The target is a bacterial Gfa-like protein, with the sequence: MHYTVADEFRYAMNCHCSNCRRATGSAFKPIAGIEHHKLAVTKGSECLLIVGDATGHDAHCKACGSFLYSVVRGGEYVHIAMGSLVDAPAIRPSAHIFVGSKAPWFTITDDLPQYEKHVTA

The starting binder is a nanobody, numbered here sequentially along its chain: QVQLVESGGGLVQAGGSLRLSCAASRSLSSAFIIGWYRQAPGKQRELVADILFDGRTFYADSVKGRFTIARDNAKNTAYLQMNSLKPEDTAVYYCNADYFGESRDSLWGQGTQVTVSS

Here is the predicted structure of the unmutated complex.
């Protein structure tokens, strides 16, 4: 299962919400957001495990179970799990969100802004 | 009940200006991204502009220099200022708000028609 995505991400965040922690089995999900049409599944589309529907779903590799990306915003955007990218993108996470649901066994040690839930101005 | 309501559309001559507004019943200050999309008849909906929670903006190449997106958190409203309008800008314009990480479904308005006559 292969996909490609343009290195033109609009945003990146570390999401600590309980759904993201459960979906990854990790302390948080580092995500990068980009328009859906800039992502292409180039090999093995039949090997995708889809959780959800056409306008909003999580995509996993059926063979290995790796979390790859989520389709969001009515199908207009994807949130790439940054750890699934073989080539490192230029963008870096700019904040931690949903820190109110942060795993108690994980300590944030960077200086990035922290938001208890979604961001506020 | 959460609603987004677009307004400010209408008929305008080429070269004219319009300002679209998107009012929300839920605080837009907590929206991660607010965006404007448009859909012309027989075409797919396309992203026109968006603005992140920290003020960073993006514009489609077709509208750069002509359109400006803004958010006014005190008024719970987002705006799209459209200048130098062209007939190609004719479409239904939709406001979208995404509260990132909570739902795969984002909030969409009902749309407002913009028609640019030559």
């Amino acid at each position: 299962m292969h996909y490609t995505v343009a290195d033109e991400f609009r945003y990146a965040m570390n999401c600590h919400c309980s759904n993201c922690r459960r979906a990854t089995g990790s302390a948080f999900k580092p995500i990068a957001g980009i328009e859906h049409h800039k992502l292409a599944v180039t090999k093995g589309s039949e090997c995708l495990l889809i959780v959800g529907d056409a306008t909003g779903h999580d995509a996993h590799c059926k063979a290995c179970g790796s979390f790859l990306y989520s389709v969001v915003r009515g199908g207009e955007y994807v949130h790439i799990a940054m750890g699934s990218l073989v080539d490192a993108p230029a963008i870096r996470p700019s904040a931690h969100i949903f820190v109110g649901s942060k795993a108690p066994w994980f300590t944030i040690t960077d200086d990035l802004p922290q938001y208890e839930k979604h961001v506020t101005a | 009940q959460v609603q987004l309501v677009e307004s400010g559309g209408g008929l305008v001559q080429a070269g004219g200006s319009l300002r679209l507004s998107c009012a929300a019943s839920r605080s837009l200050s907590s929206a991660f991204i607010i965006g404007w999309y448009r859909q012309a008849p027989g075409k797919q909906r396309e992203l026109v502009a968006d603005i992140l929670f920290d003020g960073r903006t993006f514009y489609a190449d077709s509208v750069k220099g002509r359109f400006t997106i803004a958010r006014d958190n005190a008024k719970n409203t987002a705006y799209l200022q459209m200048n130098s309008l062209k007939p190609e800008d004719t479409a239904v314009y939709y406001c979208n708000a995404d509260y990132f990480g909570e739902s795969r479904d984002s909030l969409w308005g009902q749309g407002t028609q913009v028609t640019v006559s030559s």

All structures and changes in binding described here are the predictions of a computational model, and none was observed in an experiment.

The first candidate carries F32→N/L52→V/E102→D and ranks worse than the starting design. In that design, F32 of CDR1 lies against the target's Y11 and M13, L52 of CDR2 also rests on Y11, and E102 of CDR3 has no consistent partner. The candidate cannot be placed on the target with confidence, so its own contacts are unknown. Trading an aromatic ring for a small amide and shortening a nearby leucine may strip the cover from a hydrophobic patch, although the three replacements cannot be judged separately. The starting design remains the running best.

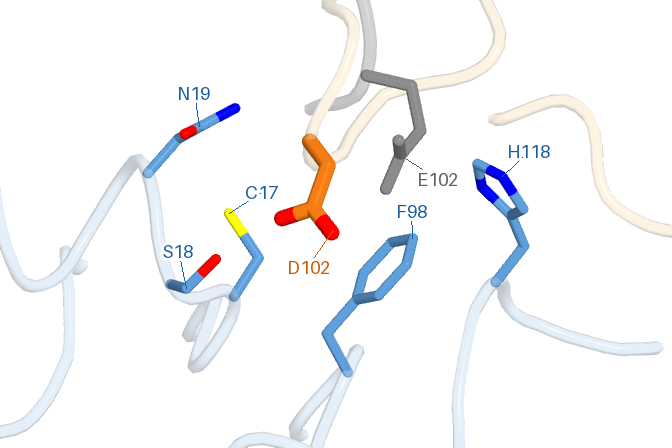
The binder's E102→D is shown with target residues C17, S18, N19, F98 and H118, with the old side chain gray, the new one orange and the target's residues blue. Here and below, any dashes link polar atoms that lie close in one sampled model; the description keeps to bonds found in a majority of the models.

With I33→L, the ranking is essentially unchanged. I33, in CDR1, lies against the target's R73, whose long side chain offers a nonpolar surface as well as a charge. Leucine has the same size and hydrophobicity but branches one carbon farther from the backbone. No dependable pose emerges to show whether it makes the same contact, and isoleucine stays.

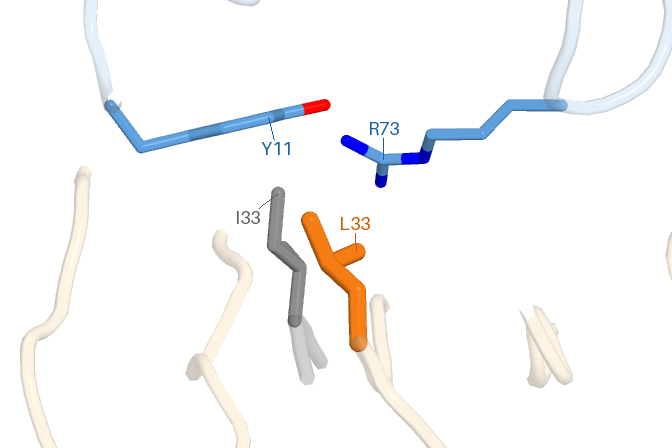
I33→L is shown with the target's Y11 and R73.

For D50→A, the predicted effect is negative. D50, in CDR2, forms a salt bridge with the target's R10. A methyl group can neither pair with that charge nor accept a hydrogen bond, which is a likely reason for the loss, though the candidate's position on the target is uncertain.

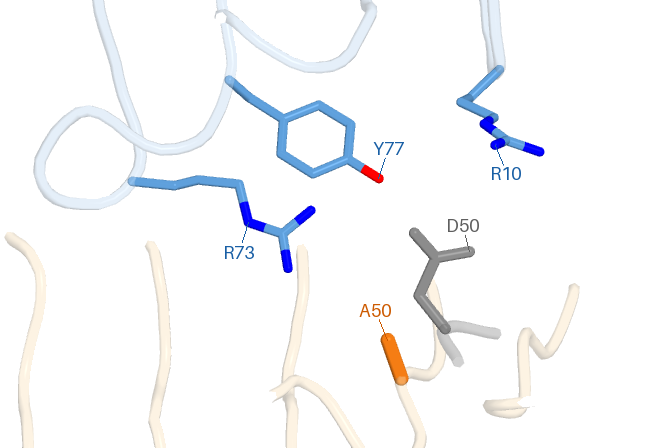
D50→A is shown with the target's R10, R73 and Y77.

The candidate with F53→L scores below the running best. This CDR2 phenylalanine rests on the target's M13 and Y115. Leucine keeps the hydrophobic character but gives up the broad, flat face of the ring. With no reliable pose to inspect, it is only an inference that hydrophobicity alone is insufficient here.

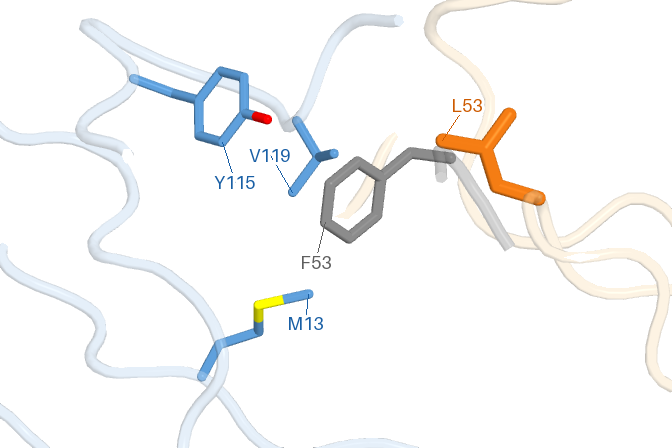
F53→L is shown with the target's M13, Y115 and V119.

D50→T is computed to be unfavorable. Threonine offers a hydroxyl for hydrogen bonding, but it is neutral and cannot reproduce the salt bridge to the target's R10. The binding geometry is again unresolved. Since alanine and threonine both fall short, the negative charge seems to be what this position contributes.

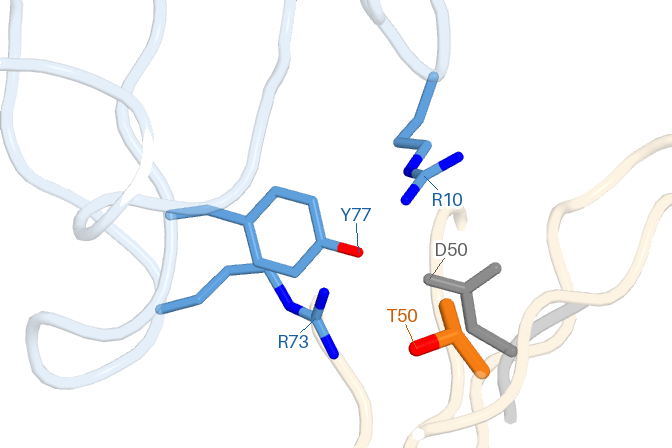
D50→T is shown with the target's R10, R73 and Y77.

On making F100→M in CDR3, the modelled interface improves. The phenylalanine rests on the target's H79 alone, whereas methionine keeps that contact and also reaches the target's I31, I97 and F98. An unbranched, flexible side chain can probably follow this uneven hydrophobic surface more closely than a rigid ring. Elsewhere, the backbone of the binder's S30 gains a hydrogen bond to the target's H118, and framework residue W108 settles against the target's R73 and G74. This candidate becomes the running best, and M100 is carried forward.

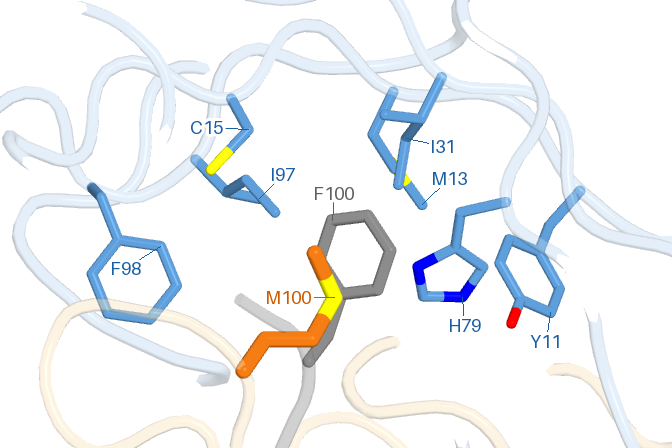
F100→M is shown with the target's Y11, M13, C15, I31, H79, I97 and F98.

The combination S30→Y/D50→V/S106→G ranks far worse. In the running best, S30 of CDR1 touches the target's H118 and bonds to it through the backbone, D50 now pairs with the target's R73, and S106 of CDR3 grazes R73 and G74. The candidate has no trustworthy pose. Valine removes the charge at position 50, in keeping with the earlier losses there, but the bulk of tyrosine and the added backbone freedom of glycine could contribute too.

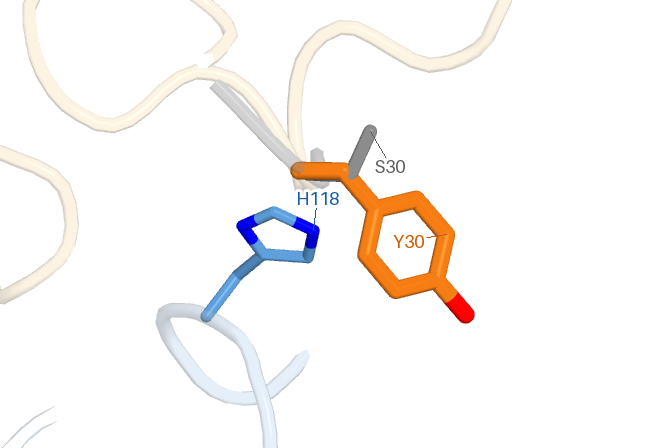
S30→Y is shown with the target's H118, with the variant superimposed on the earlier design's pose.

N96→S, in CDR3, has a negative predicted effect. The asparagine hydrogen-bonds to the target's R73, while the shorter serine finds no lasting partner. Other contacts rearrange. The binder's S29 gains a main-chain hydrogen bond with the target's A121, F32 meets V119, and D50 forms a salt bridge with R10. Against this, the binder's S30 loses its bond to H118, F32 leaves I97, and Y37 leaves R73. In this setting serine appears unable to hold the arginine, and N96 is retained.

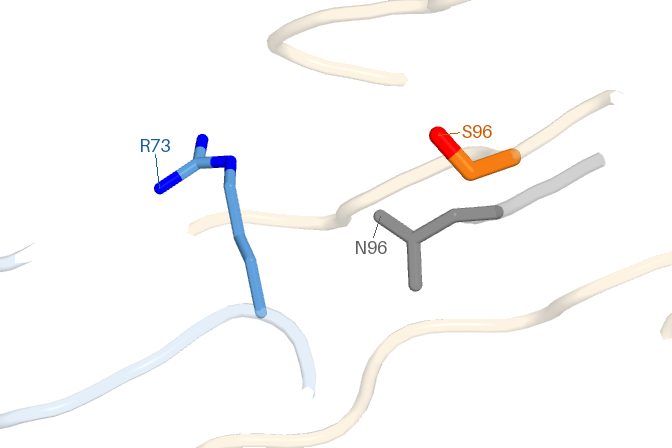
N96→S is shown with the target's R73.

With S106→M, the modelled interface deteriorates. The serine sits at the edge of the target's loop containing R73 and G74, making only glancing contact. A long methionine might crowd that loop, but no clear pose is obtained, and the contacts do not settle the cause.

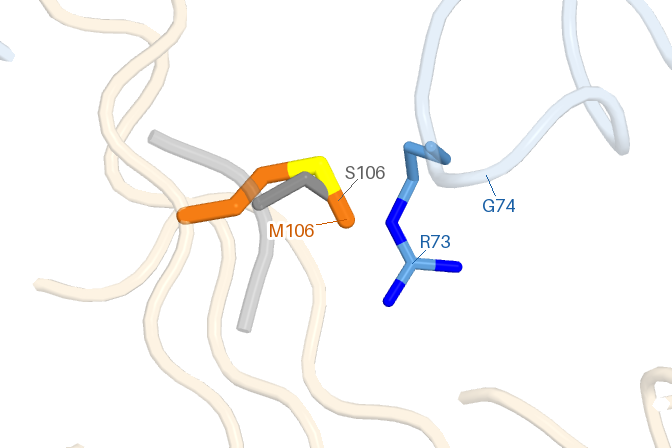
S106→M is shown with the target's R73 and G74.

The candidate S29→F/F53→M/F58→W scores far below the running best. Before these replacements, S29 of CDR1 brushes the target's H118 and V119, F53 covers M13, I97, Y115 and V119, and F58 of CDR2 lies against R10. Afterwards the binder cannot be positioned reliably. Losing the ring at position 53 echoes the leucine result, but two other side chains grow at the same time, and any of the three may be responsible.

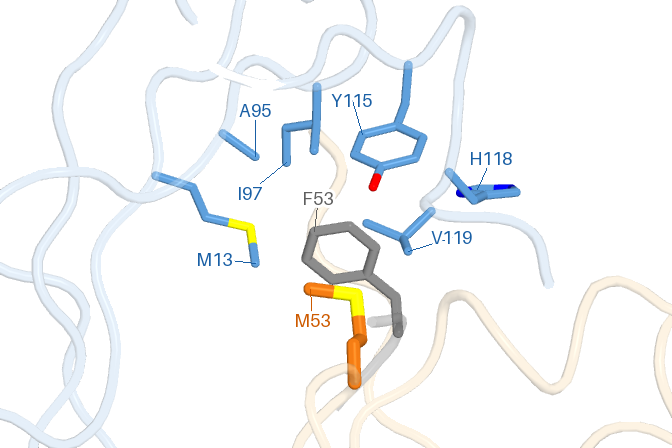
F53→M is shown with the target's M13, A95, I97, Y115, H118 and V119.

D54→Y in CDR2 ranks worse. The aspartate only skims the target's M13, Y115 and V119, whereas tyrosine lies on M13 and hydrogen-bonds to S94. However, the binder's R56 loses its own hydrogen bond to S94, S30 loses its bond to H118, and Y37 no longer touches R73. The tyrosine seems to take over a partner that was already engaged, and its local gains apparently fail to offset the losses elsewhere.

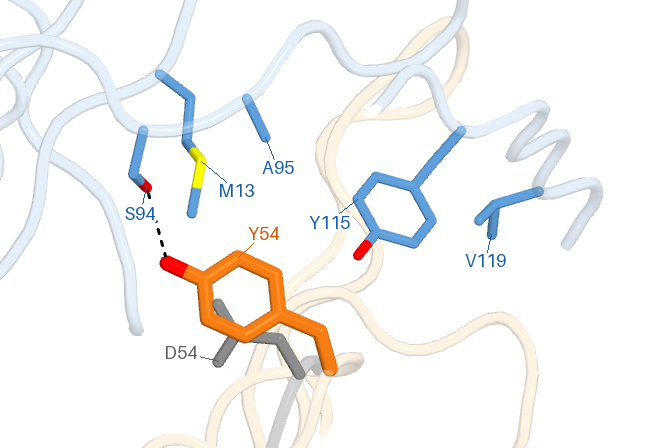
D54→Y is shown with the target's M13, S94, A95, Y115 and V119.

E102→D, now made alone, is computed to be unfavorable. In the running best, the glutamate hydrogen-bonds to the side chain and backbone of the target's S18 and to S101, while its own backbone bonds to N19. Aspartate makes none of these bonds and merely grazes V72 in a shifted pose. The binder's D50 and D98 gain salt bridges to R10 and R73 respectively, but the contacts of S30 with H118, F32 with I97 and Y37 with R73 are lost. Because the charge is unchanged, the reach of one extra methylene probably makes the difference.

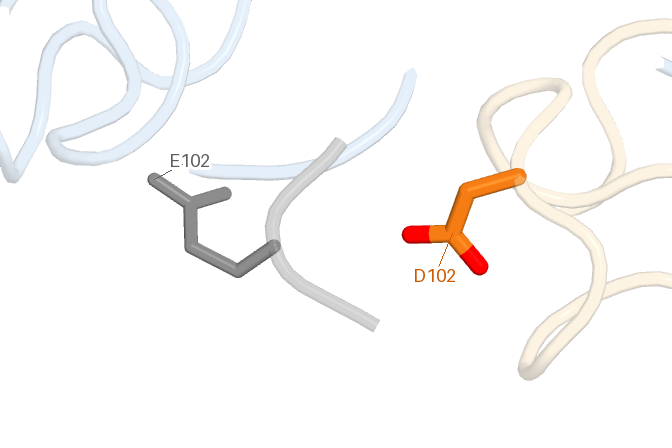
E102→D is shown with the old binder superimposed on the new pose, where no target residue is near enough to be drawn.

For F32→Y/F58→I/S103→D, the predicted effect is strongly positive. F32 lies against the target's Y11, M13 and I97; tyrosine keeps Y11 and now both touches and hydrogen-bonds to H79. Isoleucine at position 58 rests on R10 as phenylalanine did. In CDR3, S103 has no regular partner, but aspartate hydrogen-bonds to the target's H118.

The binder also gains hydrogen bonds to the target's backbone, from S29 to A121, from R45 to G74 and from R56 to R10. Meanwhile S30 gives up its bond to H118, and F53 leaves I97 and Y115. The two new bonds to histidines plausibly help fix the binder's orientation, though no single replacement can be credited. All three are carried forward in the new running best.

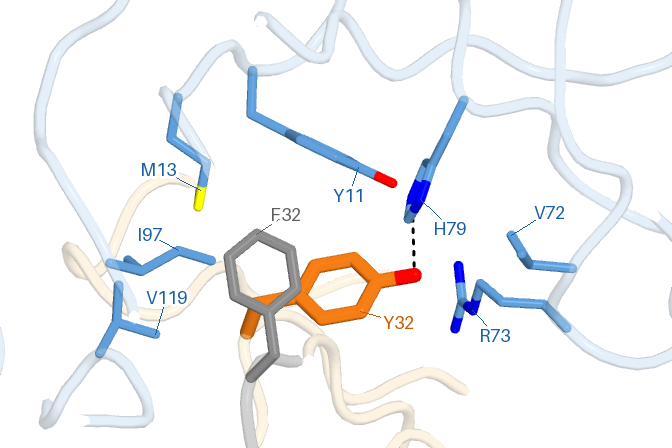
F32→Y is shown with the target's Y11, M13, V72, R73, H79, I97 and V119.

N96→S is tried on this new background, and it scores above the running best. This time serine preserves the hydrogen bond that asparagine makes to the target's R73. The binder's D98 gains a salt bridge to that arginine and a hydrogen bond to its backbone, and S106 comes to rest against it. Contacts from the binder's Y37 to R73 and from its R71 to A121 are reduced or lost. The smaller residue may leave room for its neighbors to close around the arginine, an advantage only if its own bond survives, which would account for the opposite result earlier. S96 joins the running best.

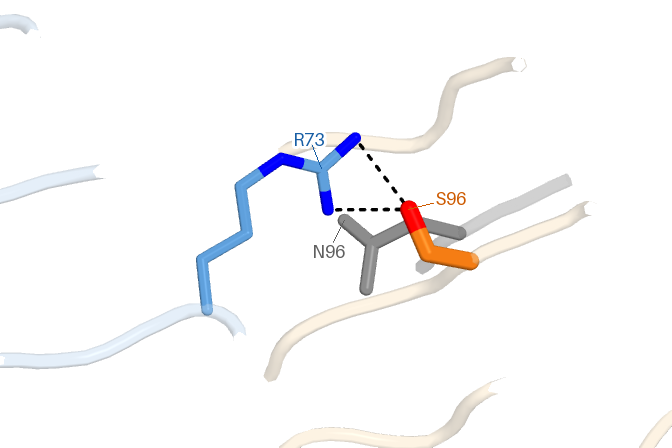
N96→S is shown with the target's R73.

With Y32→F/R56→K/M100→F, the modelled interface deteriorates sharply and the pose moves. Without its hydroxyl, residue 32 loses the target's H79 and lies against Y11, M13, I97 and H118. Lysine keeps the hydrogen bond that R56 of CDR2 makes to the backbone of R10. M100, by now touching Y11, M13, H79 and I97, gives way to a ring that touches C15, I31 and H79.

The binder's F53 regains I97 and Y115, but S29 parts from A121, S30 from H118, and I33 from Y77. Since lysine preserves its bond, the two returns to phenylalanine are the likelier causes, although their shares cannot be separated.

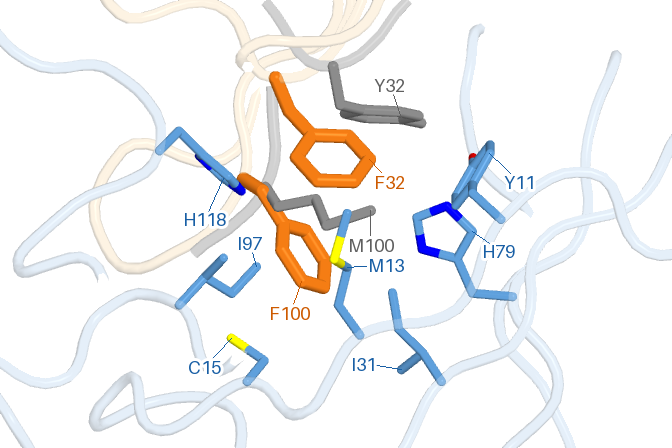
M100→F and Y32→F are shown with the target's Y11, M13, C15, I31, H79, I97 and H118.

S29→M/Y32→L/R104→L is computed to be highly unfavorable, and the candidate has no well-defined pose. Leucine at position 32 lacks both the ring that meets the target's Y11 and the hydroxyl that bonds to H79. Replacing R104 in CDR3 removes a possible repulsion from the target's K29, but also a salt bridge with D58. S29 binds A121 through its main chain, which methionine could in principle do as well. The two leucines offer the readier explanation, but neither is isolated here.

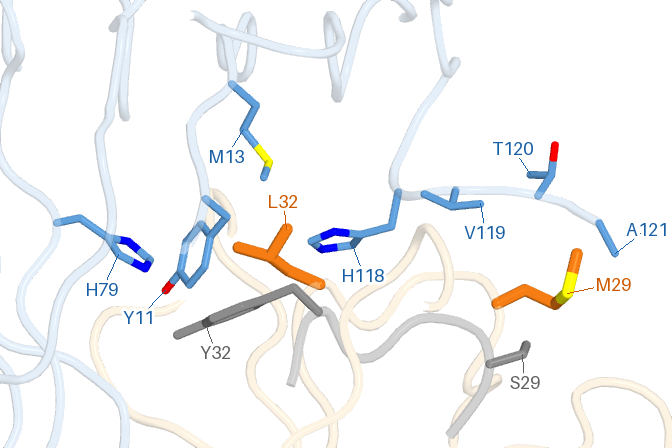
Y32→L and S29→M are shown with the target's Y11, M13, H79, H118, V119, T120 and A121.

F53→E ranks far worse. The ring lies on the target's M13 and V119, and glutamate retains only V119. The binder's Y37 gains contact with R73 and D103 with F98, but the S29 bond to A121, the D98 salt bridge to R73 and the contact of Y99 with H118 all disappear. A carboxylate is costly to bury beside nonpolar residues. Taken with the leucine and methionine candidates, this suggests that the site favors a broad hydrophobic ring.

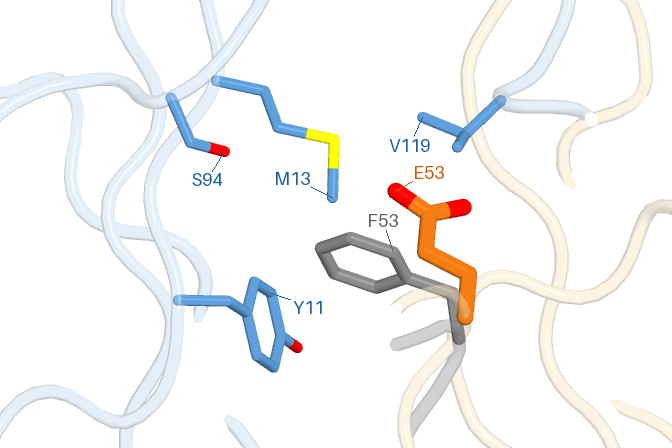
F53→E is shown with the target's Y11, M13, S94 and V119.

The candidate with Y32→R scores well below the running best, a large loss. Arginine can donate hydrogen bonds, but it puts a flexible, positively charged side chain where tyrosine fits against the target's Y11 and bonds to H79. No convincing pose is found. The site probably needs an uncharged ring with a polar tip, a reading consistent with the other residues tried at this position.

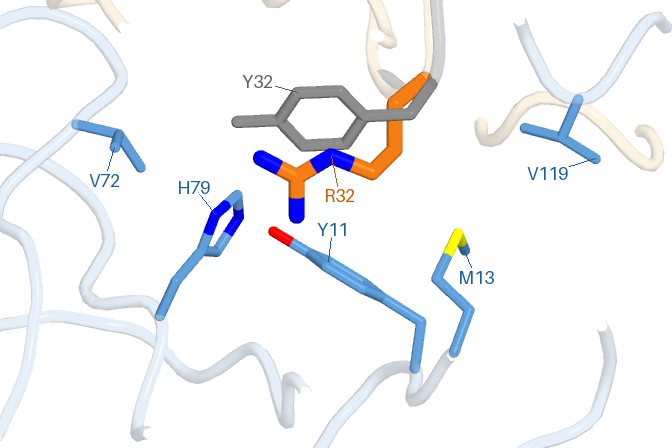
Y32→R is shown with the target's Y11, M13, V72, H79 and V119, with the variant superimposed on the earlier design's pose.

The best design overall carries F32→Y/F58→I/N96→S/F100→M/S103→D. It ranks far better than the starting design, and its interface is predicted with confidence. Its sequence is: QVQLVESGGGLVQAGGSLRLSCAASRSLSSAYIIGWYRQAPGKQRELVADILFDGRTIYADSVKGRFTIARDNAKNTAYLQMNSLKPEDTAVYYCSADYMGEDRDSLWGQGTQVTVSS

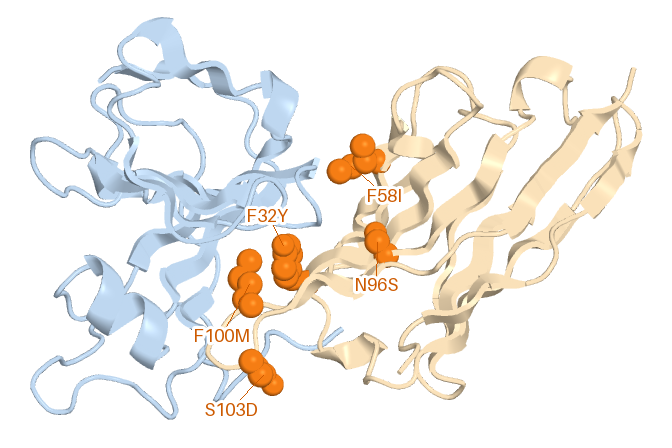
The whole final complex is shown with the target pale blue, the binder pale orange and the side chains that differ from the start as orange spheres.

The predictions favor a binder that covers the target's largely hydrophobic surface around Y11, M13, H79 and I97 with closely fitting side chains. These are a flexible methionine at binder position 100, a phenylalanine at 53, and a tyrosine at 32, whose hydroxyl reaches H79. They also favor surrounding the target's R73 with acidic and polar groups: aspartates at binder positions 50 and 98, supported by Y37 and by serine at 96, provided that the serine can keep its hydrogen bond. Around these centers, a full-length glutamate at 102 reaches the target's S18 and S101. The binder's D103 bonds to H118, R104 pairs with D58, and framework residue R45 pairs with E76, although these contacts are not tested individually.

The predictions disfavor a charge at binder position 32 or 53, loss of the ring at 53 or the acid at 50, and a shorter side chain at 102. Added bulk at 54 or 106 is also disfavored, and the tyrosine at 54 illustrates that a new contact has to be weighed against those it displaces.